# Nanobody variants against an Aureimonas BLUF domain-containing protein

Target, a BLUF domain-containing protein from Aureimonas: MLIRLTYASLLAHDCGPTCINDIVALSAPANQSRGITGVLAVDGERVLQILEGPKEAVVQLYEHIRKDDRHHGVVELDRAIIKAPHFEAWGMVKRSMADAVMLSETL

Starting nanobody: QLQLVESGGGLVQAGGSLRLSCTASGSTYNMGWFRQGPGKEREFVAYIFKVGGGTYYADSVKGRFTISRDNAKNTLYLQMNSLKSEDTAVYYCAARVQKWSDESVWGKGTRVTVSS

Co-folded model of the target and the binder:
């Protein structure tokens, strides 16, 4: 069963560009091997992330993400059962917040 | 089933304001505004999540448009200020039916024309 999970958070004050790149790089190989794709959008301190994939894999990744001290104030905004992924092959791409919403919530 | 009815469109001069409304016939989850200009594909305008109430906007309308919702009235709003000719479009309301479902319903649209 495939799901889409959307969350918002705030980056920790000491999380700069290298920190954001590490979040993307750290998760990319594991996500790809578990069939997880998605988008990460950052605007200042605001983070919006959308994860799509097998339910068990996405939920496990989200629980790990919630405990990451590189951000705080994590709020699950949405969780939906989907028939097919909306994002193409590779896992995490940085996008504008508008693009992230458009790509996942308009289809 | 769930039906969405937009209202508030019309003719307005550039620099003017309009407020669009979208009334749902029942409970909704996440909701948004989309628009389609002449000869163009439908594009995202603004979105509001049910949980957390987070709002998101297309770059072209950021700072000028404000999305809001009144859950007691099952109504979504779009306050449009500082309107430009490129805002001319049919504006559509869309709603996700419920949590856990990727199913959306669309309204029939309301026309906004911005004249110079």
């Amino acid at each position: 069963m495939l799901i889409r999970l959307t969350y918002a958070s705030l980056l920790a004050h000491d999380c700069g560009p290298t920190c954001i790149n590490d979040i993307v790089a750290l998760s990319a190989p594991a996500n790809q091997s578990r069939g997880i794709t998605g988008v990460l959008a950052v605007d200042g301190e605001r983070v919006l992330q959308i994860l799509e994939g097998p339910k068990e894999a996405v939920v496990q990744l989200y629980e790990h993400i919630r405990k990451d001290d590189r951000h705080h104030g994590v709020v699950e905004l949405d969780r939906a059962i989907i028939k097919a992924p909306h994002f193409e092959a590779w896992g995490m791409v940085k996008r504008s917040m508008a693009d992230a919403v458009m790509l996942s919530e308009t289809l | 089933q769930l039906q969405l009815v937009e209202s508030g469109g019309g003719l307005v001069q550039a620099g003017g304001s309009l407020r669009l409304s979208c009334t749902a016939s029942g409970s909704t989850y996440n909701m948004g505004w989309f628009r389609q200009g002449p000869g163009k594909e439908r594009e995202f305008v603004a979105y509001i999540f049910k949980v957390g109430g987070g709002t998101y906007y297309a770059d072209s309308v950021k700072g000028r448009f404000t999305i809001s919702r009144d859950n007691a009235k099952n109504t979504l709003y779009l306050q449009m200020n500082s309107l430009k000719s490129e805002d001319t479009a049919v504006y559509y309301c869309a709603a996700r039916v419920q949590k856990w479902s990727d199913e959306s319903v669309w309204g029939k649209g309301t026309r906004v024309t911005v004249s110079s």

All structures were computer models, and every effect on binding was predicted from them rather than measured.

## The target strand around Asp78 and Arg79

Trial 1 made W100Y (numbered sequentially along the chain, without an antibody scheme): predicted binding improved over the starting design. The binder's Trp100 had formed backbone-to-backbone hydrogen bonds with target Arg79 and Ile81 while resting against Arg79. Tyr100 did the same, so the contacts did not explain the gain. This variant became the template, the best design so far and the base for further mutations.

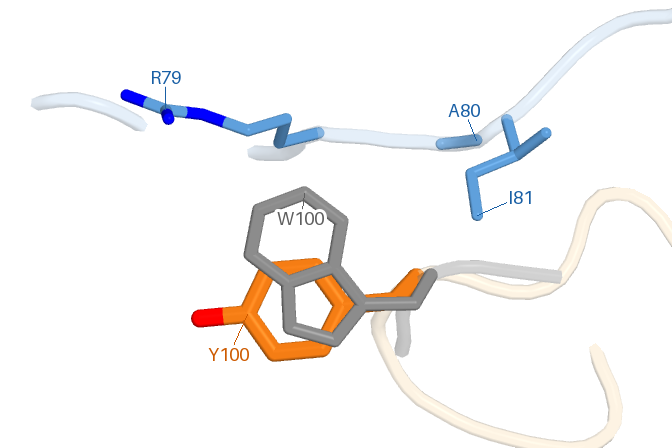
W100Y beside target Arg79, Ala80 and Ile81, with the old side chain gray, the new one orange and target residues blue. Dashes in these pictures mark polar contacts in a single prediction; only those that persist from model to model count as bonds in the text.

Trial 2 combined V51R and Y100L, and the variant's predicted affinity sank far below the template's. Binder Val51 had lain against target Leu77, and Tyr100 along the same strand, but the double mutant could not be placed reliably on the target. A charge beside the leucine or the loss of the ring could each have been responsible. Neither mutation was kept.

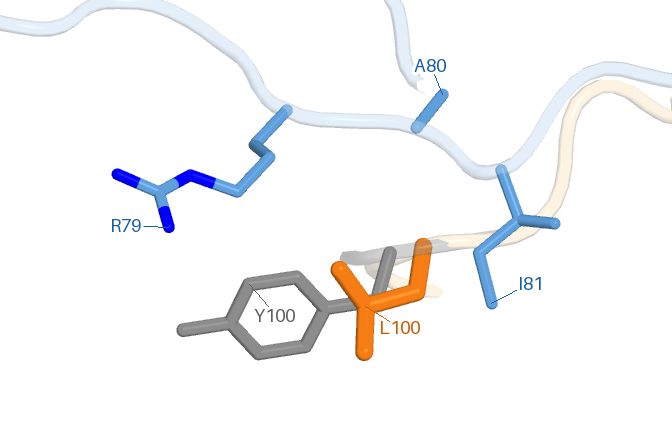
Y100L beside target Arg79, Ala80 and Ile81.

In trial 3, the binder carrying R96A badly underperformed the template in predicted binding. Its Arg96 had formed a salt bridge with target Asp78, despite lying near the like charge of target Arg4. Alanine removed both charge and reach, and no dependable complex emerged. The arginine's contribution apparently outweighed any repulsion, and it stayed.

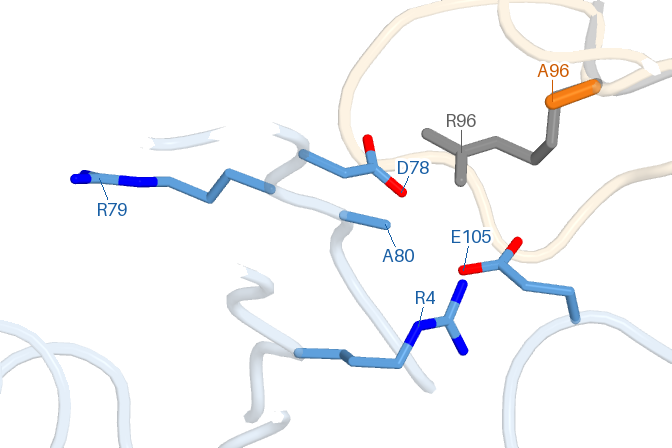
R96A overlaid on the template's pose, with target Arg4, Asp78, Arg79, Ala80 and Glu105.

With Y100I present in trial 4, the binder's hold was predicted to loosen sharply relative to the template. The backbone bonds from Tyr100 to target Arg79 and Ile81 were in principle open to isoleucine too, yet the variant had no clear binding position. This suggested that a flat ring against Arg79 supported the pairing better than a branched aliphatic group. Tyr100 was retained.

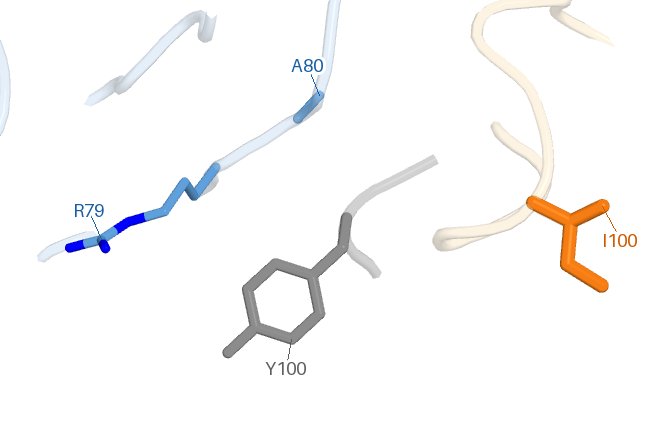
Y100I overlaid on the template's pose, with target Arg79 and Ala80.

## The target helix and the binder's CDR3 loop

Trial 5 made Y47K: predicted binding deteriorated versus the template. Binder Tyr47 had packed against Val101 and Glu105 on the target helix and hydrogen-bonded to Glu105. Lysine still touched both, forming a salt bridge with Glu105 and a hydrogen bond to target Ser104, while binder Phe34 lost contact with target Thr106. In this background the new polar contacts seemingly did not repay the loss of the ring and nearby packing, and the mutation was dropped.

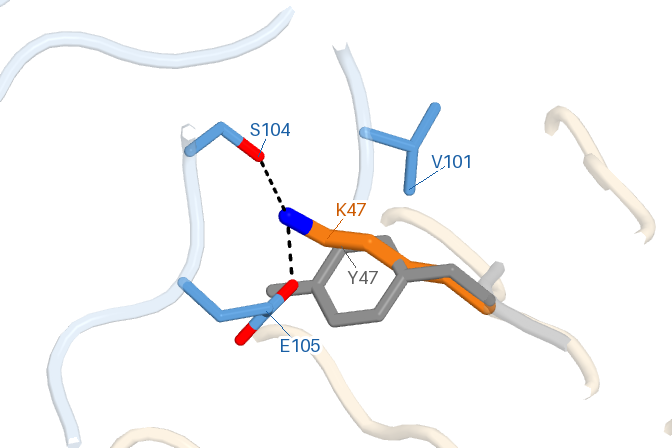
Y47K beside target Val101, Ser104 and Glu105.

In trial 6, the R96K variant's computed affinity fell far below the template's. Lysine preserved the positive charge that had paired with target Asp78, but gave no trustworthy arrangement of the two proteins. Charge alone therefore seemed insufficient. The site may have needed arginine's longer reach or its flat guanidinium group, which can donate paired hydrogen bonds to a carboxylate. Arg96 remained.

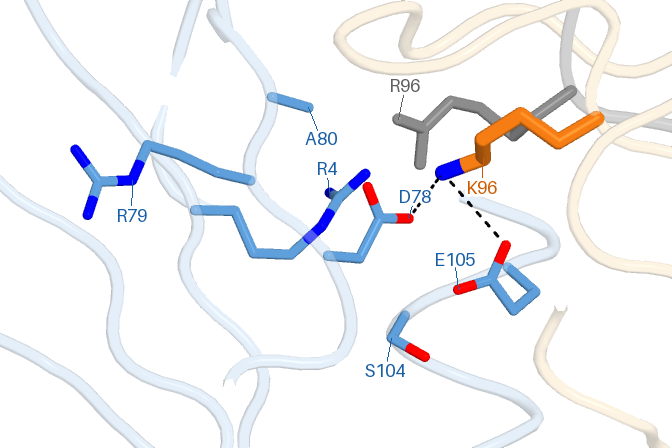
R96K among target Arg4, Asp78, Arg79, Ala80, Ser104 and Glu105.

The binder carrying S101R, in trial 7, roughly matched the template in predicted binding. Its Ser101 had only grazed target Ala80, and the much larger arginine did no more. Although it lay between two engaged residues of CDR3, the third binding loop, this side chain appeared to contribute little. The template kept serine.

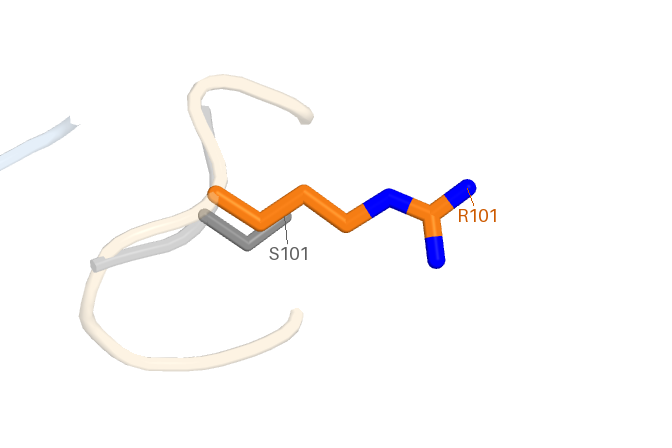
S101R on the binder, with no target residue near enough to draw.

When V51A and R96S were both present, in trial 8, the modelled hold on the target became much looser than the template's. Alanine shortened the side chain that had met target Leu77, serine removed the charged partner of target Asp78, and the binding geometry became uncertain. Earlier results at position 96 suggested that R96S could have sufficed, but neither mutation was isolated. Both were discarded.

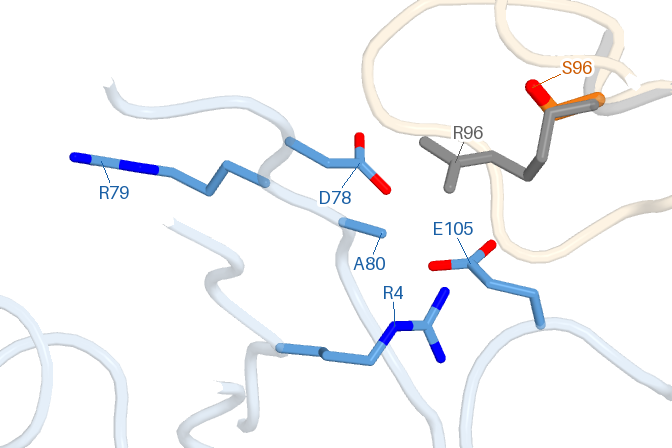
R96S overlaid on the template's pose, with target Arg4, Asp78, Arg79, Ala80 and Glu105.

Trial 9 paired Y47M with R96E: predicted binding deteriorated severely versus the template, with no reliable complex to inspect. Methionine lacked the hydroxyl with which Tyr47 could bond to target Glu105. Glutamate at 96 might have suited target Arg4, but would also have faced the negative charge of target Asp78. The two effects could not be separated, and the template stood.

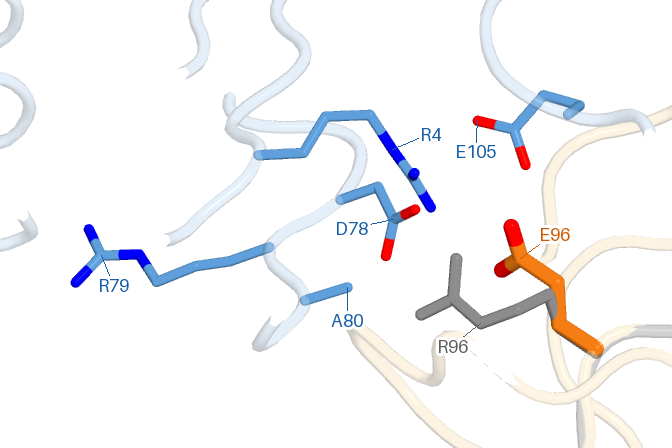
R96E overlaid on the template's pose, with target Arg4, Asp78, Arg79, Ala80 and Glu105.

In trial 10, the Y56Q variant's predicted affinity dropped far below the template's. Binder Tyr56 had covered a hydrophobic patch where Leu48, on a target strand, met Met97 and Val101 of the helix. With glutamine, the binder found no convincing placement. A polar amide was plausibly a poor cover for that surface, and tyrosine stayed.

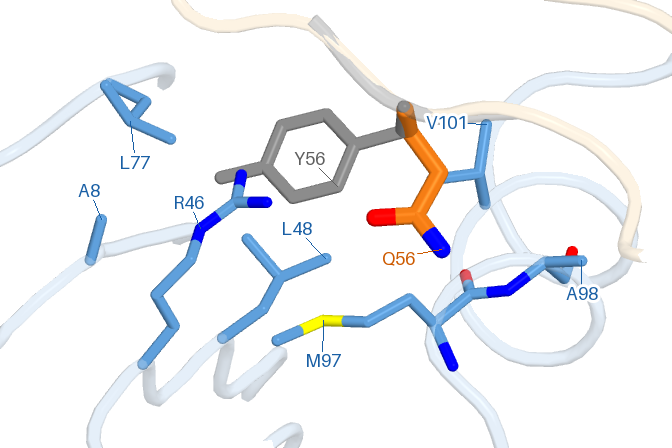
Y56Q overlaid on the template's pose, with target residues including Leu48, Met97 and Val101.

The binder carrying D102S, in trial 11, performed far worse than the template in computed binding. Its Asp102 had made a salt bridge with target Arg4 and leaned on Ile82 in a target loop. Neutral serine could not supply that charge pairing, a likely reason why no well-defined complex was obtained. Asp102 was kept.

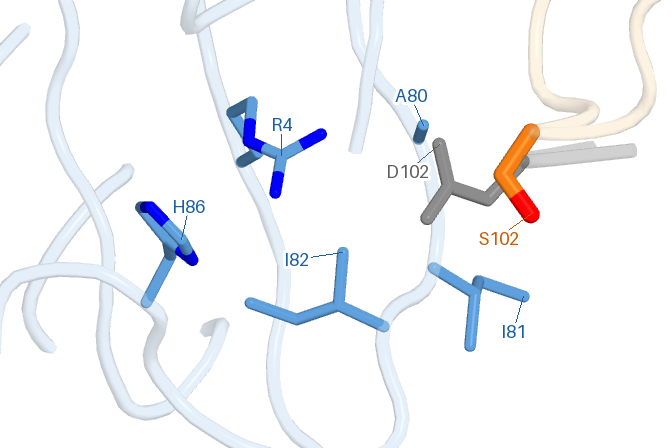
D102S near target Arg4, Ala80, Ile81, Ile82 and His86.

## The binder's CDR2 region across the sheet and helix

With G54L in place in trial 12, the binder's hold was predicted to tighten relative to the template. Gly54 had made no lasting contact, whereas leucine reached target Leu77, already touched by binder Phe49 and Val51. Phe49 lost its packing against target Asp78, but fuller burial of the hydrophobic Leu77 probably outweighed that. G54L joined the template.

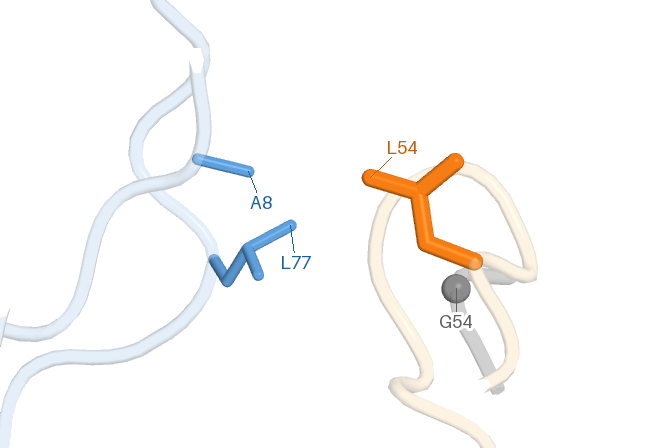
G54L beside target Ala8 and Leu77.

Trial 13 made Y47Q: predicted binding weakened versus the new template. Glutamine still lay against target Val101 and Glu105, but the hydrogen bond to Glu105 disappeared, and binder Phe34 no longer touched target Met102. As with lysine, a flexible side chain may have supported packing along the helix less well than a ring. The mutation was not kept.

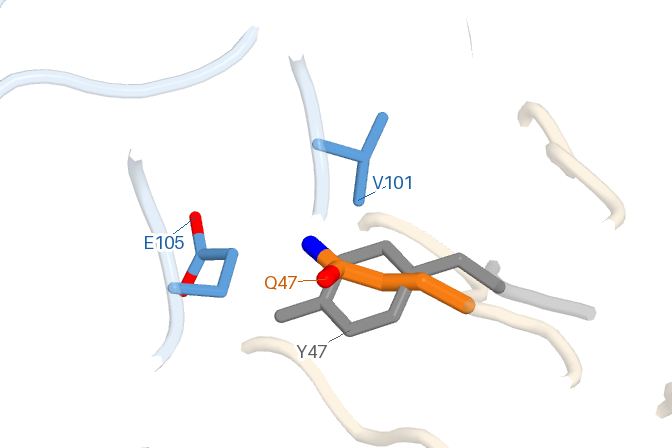
Y47Q beside target Val101 and Glu105.

Trial 14 repeated Y56Q, now alongside Leu54, and the variant's expected affinity sank below the template's. Here Tyr56 had contacted target Arg46, Leu48 and Met97. Glutamine touched only the helix, at Met97 and Val101, and the backbone hydrogen bond from binder Thr55 to target Arg46 was lost. The penalty was milder than in trial 10, but again suggested that an amide suited this patch poorly. Tyr56 remained.

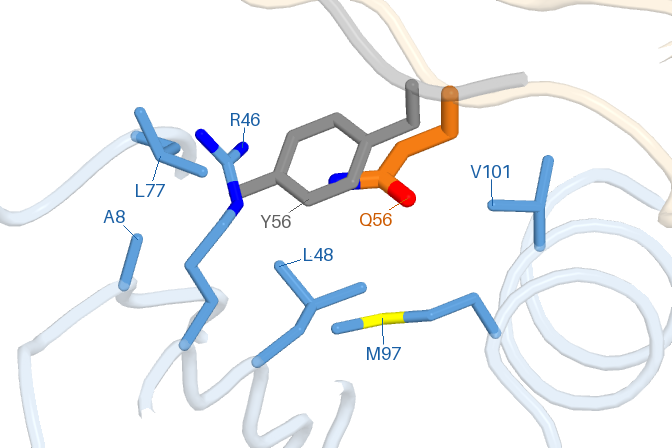
Y56Q among target Ala8, Arg46, Leu48, Leu77, Met97 and Val101.

In trial 15, the binder carrying G52L and S101V outperformed the template in predicted binding. Leu52 reached Val75 on the target strand, where glycine had had no consistent partner, while the binder's new Val101 merely brushed target Ala80, as serine had. Binder Tyr29 also gained a hydrogen bond to the backbone of target Leu77 and packing against Asp78. The added hydrophobic contact offered a plausible explanation, though neither mutation was tested alone. Both entered the template.

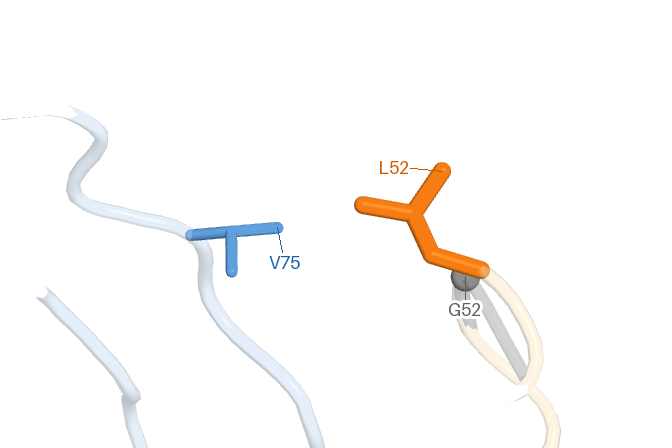
G52L beside target Val75.

## The binder's tyrosines at the strand and helix

With Y47F and Y100W together in trial 16, the binder's hold was predicted to stay about level with the template's. Phe47 kept the packing against target Val101 and Glu105 without the hydrogen bond. Trp100 preserved the backbone pairing and added packing against target Ile81. Elsewhere, binder Phe34 reached target Leu107, and binder Arg96 and Asp102 gained hydrogen bonds to the target's Arg79 backbone and Thr106, respectively. These extra contacts brought no clear net benefit, perhaps because gains and losses cancelled, and the template was unchanged.

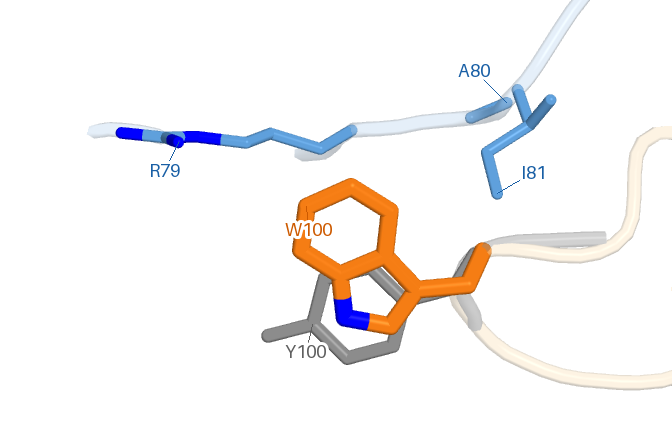
Y100W beside target Arg79, Ala80 and Ile81.

Trial 17 made Y100T: predicted binding declined versus the template. Threonine kept the backbone bond to target Ile81 but lost both the bond and the packing with Arg79, and binder Tyr29 came away from target Asp78. This supported the inference that an aromatic side chain helped hold the backbone against the strand. Tyr100 stayed.

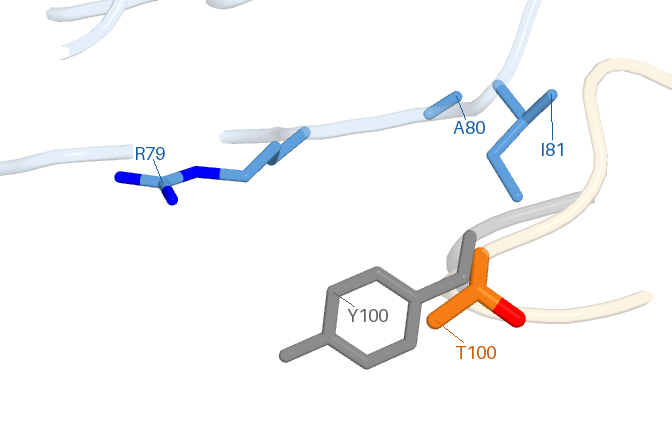
Y100T beside target Arg79, Ala80 and Ile81.

Trial 18 combined Y47K and Y56V, and the variant's computed affinity stayed roughly level with the template's. Lys47 still touched target Val101 but traded Glu105 for packing against Leu107 and a hydrogen bond to the Thr106 backbone. Val56 kept hydrophobic contact with target Met97 and Val101 while losing Arg46 and Leu48. Binder Asn30 and Arg96 both gained hydrogen bonds to the backbone of target Leu107, against which Asn30 also packed. This engagement of the target's C-terminus may have offset the losses, although Y47K alone had hurt an earlier template. The pair was not carried forward.

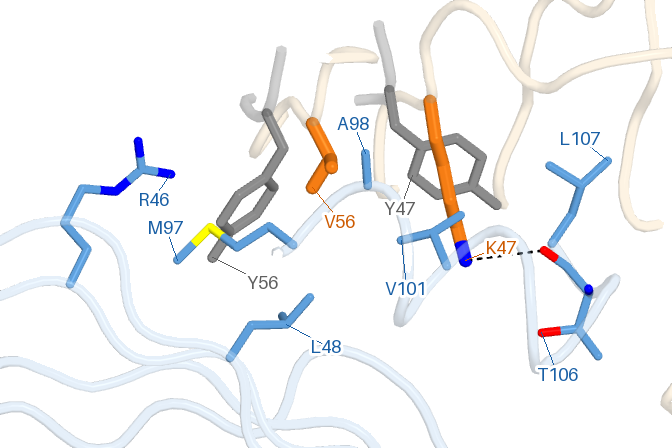
Y56V and Y47K with target Arg46, Leu48, Met97, Ala98, Val101, Thr106 and Leu107.

## The whole interface

The best design overall came from trial 15 and carried G52L, G54L, W100Y and S101V. Its predicted binding was far better than the starting design's, and its interface was modelled with moderate confidence.

Final sequence: QLQLVESGGGLVQAGGSLRLSCTASGSTYNMGWFRQGPGKEREFVAYIFKVLGLTYYADSVKGRFTISRDNAKNTLYLQMNSLKSEDTAVYYCAARVQKYVDESVWGKGTRVTVSS

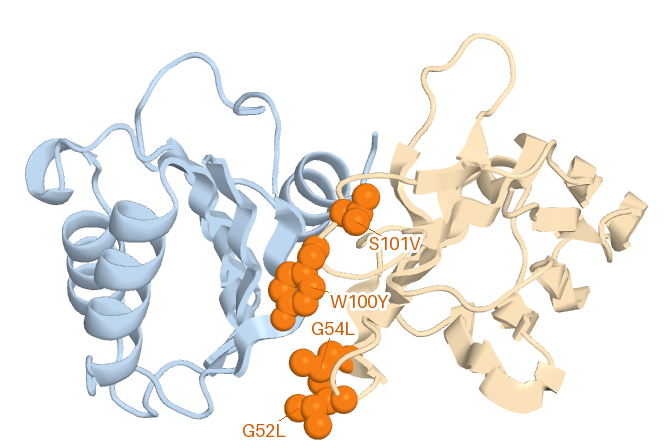
The whole final complex, with the target pale blue, the binder pale orange and side chains that differ from the start as orange spheres.

The predictions favored a binder that spanned the target's Val75 to Ile81 strand and the neighboring helix. In CDR3, they called for arginine at 96, which bridged target Asp78 and Glu105 in the final model, and aspartate at 102 opposite target Arg4. Position 100 did best with an aromatic residue, tyrosine beating tryptophan in the direct comparison, with its backbone paired to target Arg79 and Ile81. Binder position 101 appeared tolerant.

Further along the strand, the models favored hydrophobic cover, with binder Phe49, Val51 and Leu54 around target Leu77 and binder Leu52 on target Val75. Binder Phe34, Phe44, Tyr47 and Tyr56 lined the helix, with a ring generally preferred at 47 and a side chain capable of hydrophobic packing at 56.

The predictions argued against replacing binder Arg96, even with lysine, against serine at 102, and against nonaromatic residues at 100. They also disfavored glutamine at 47 or 56, and lysine at 47 as a lone mutation.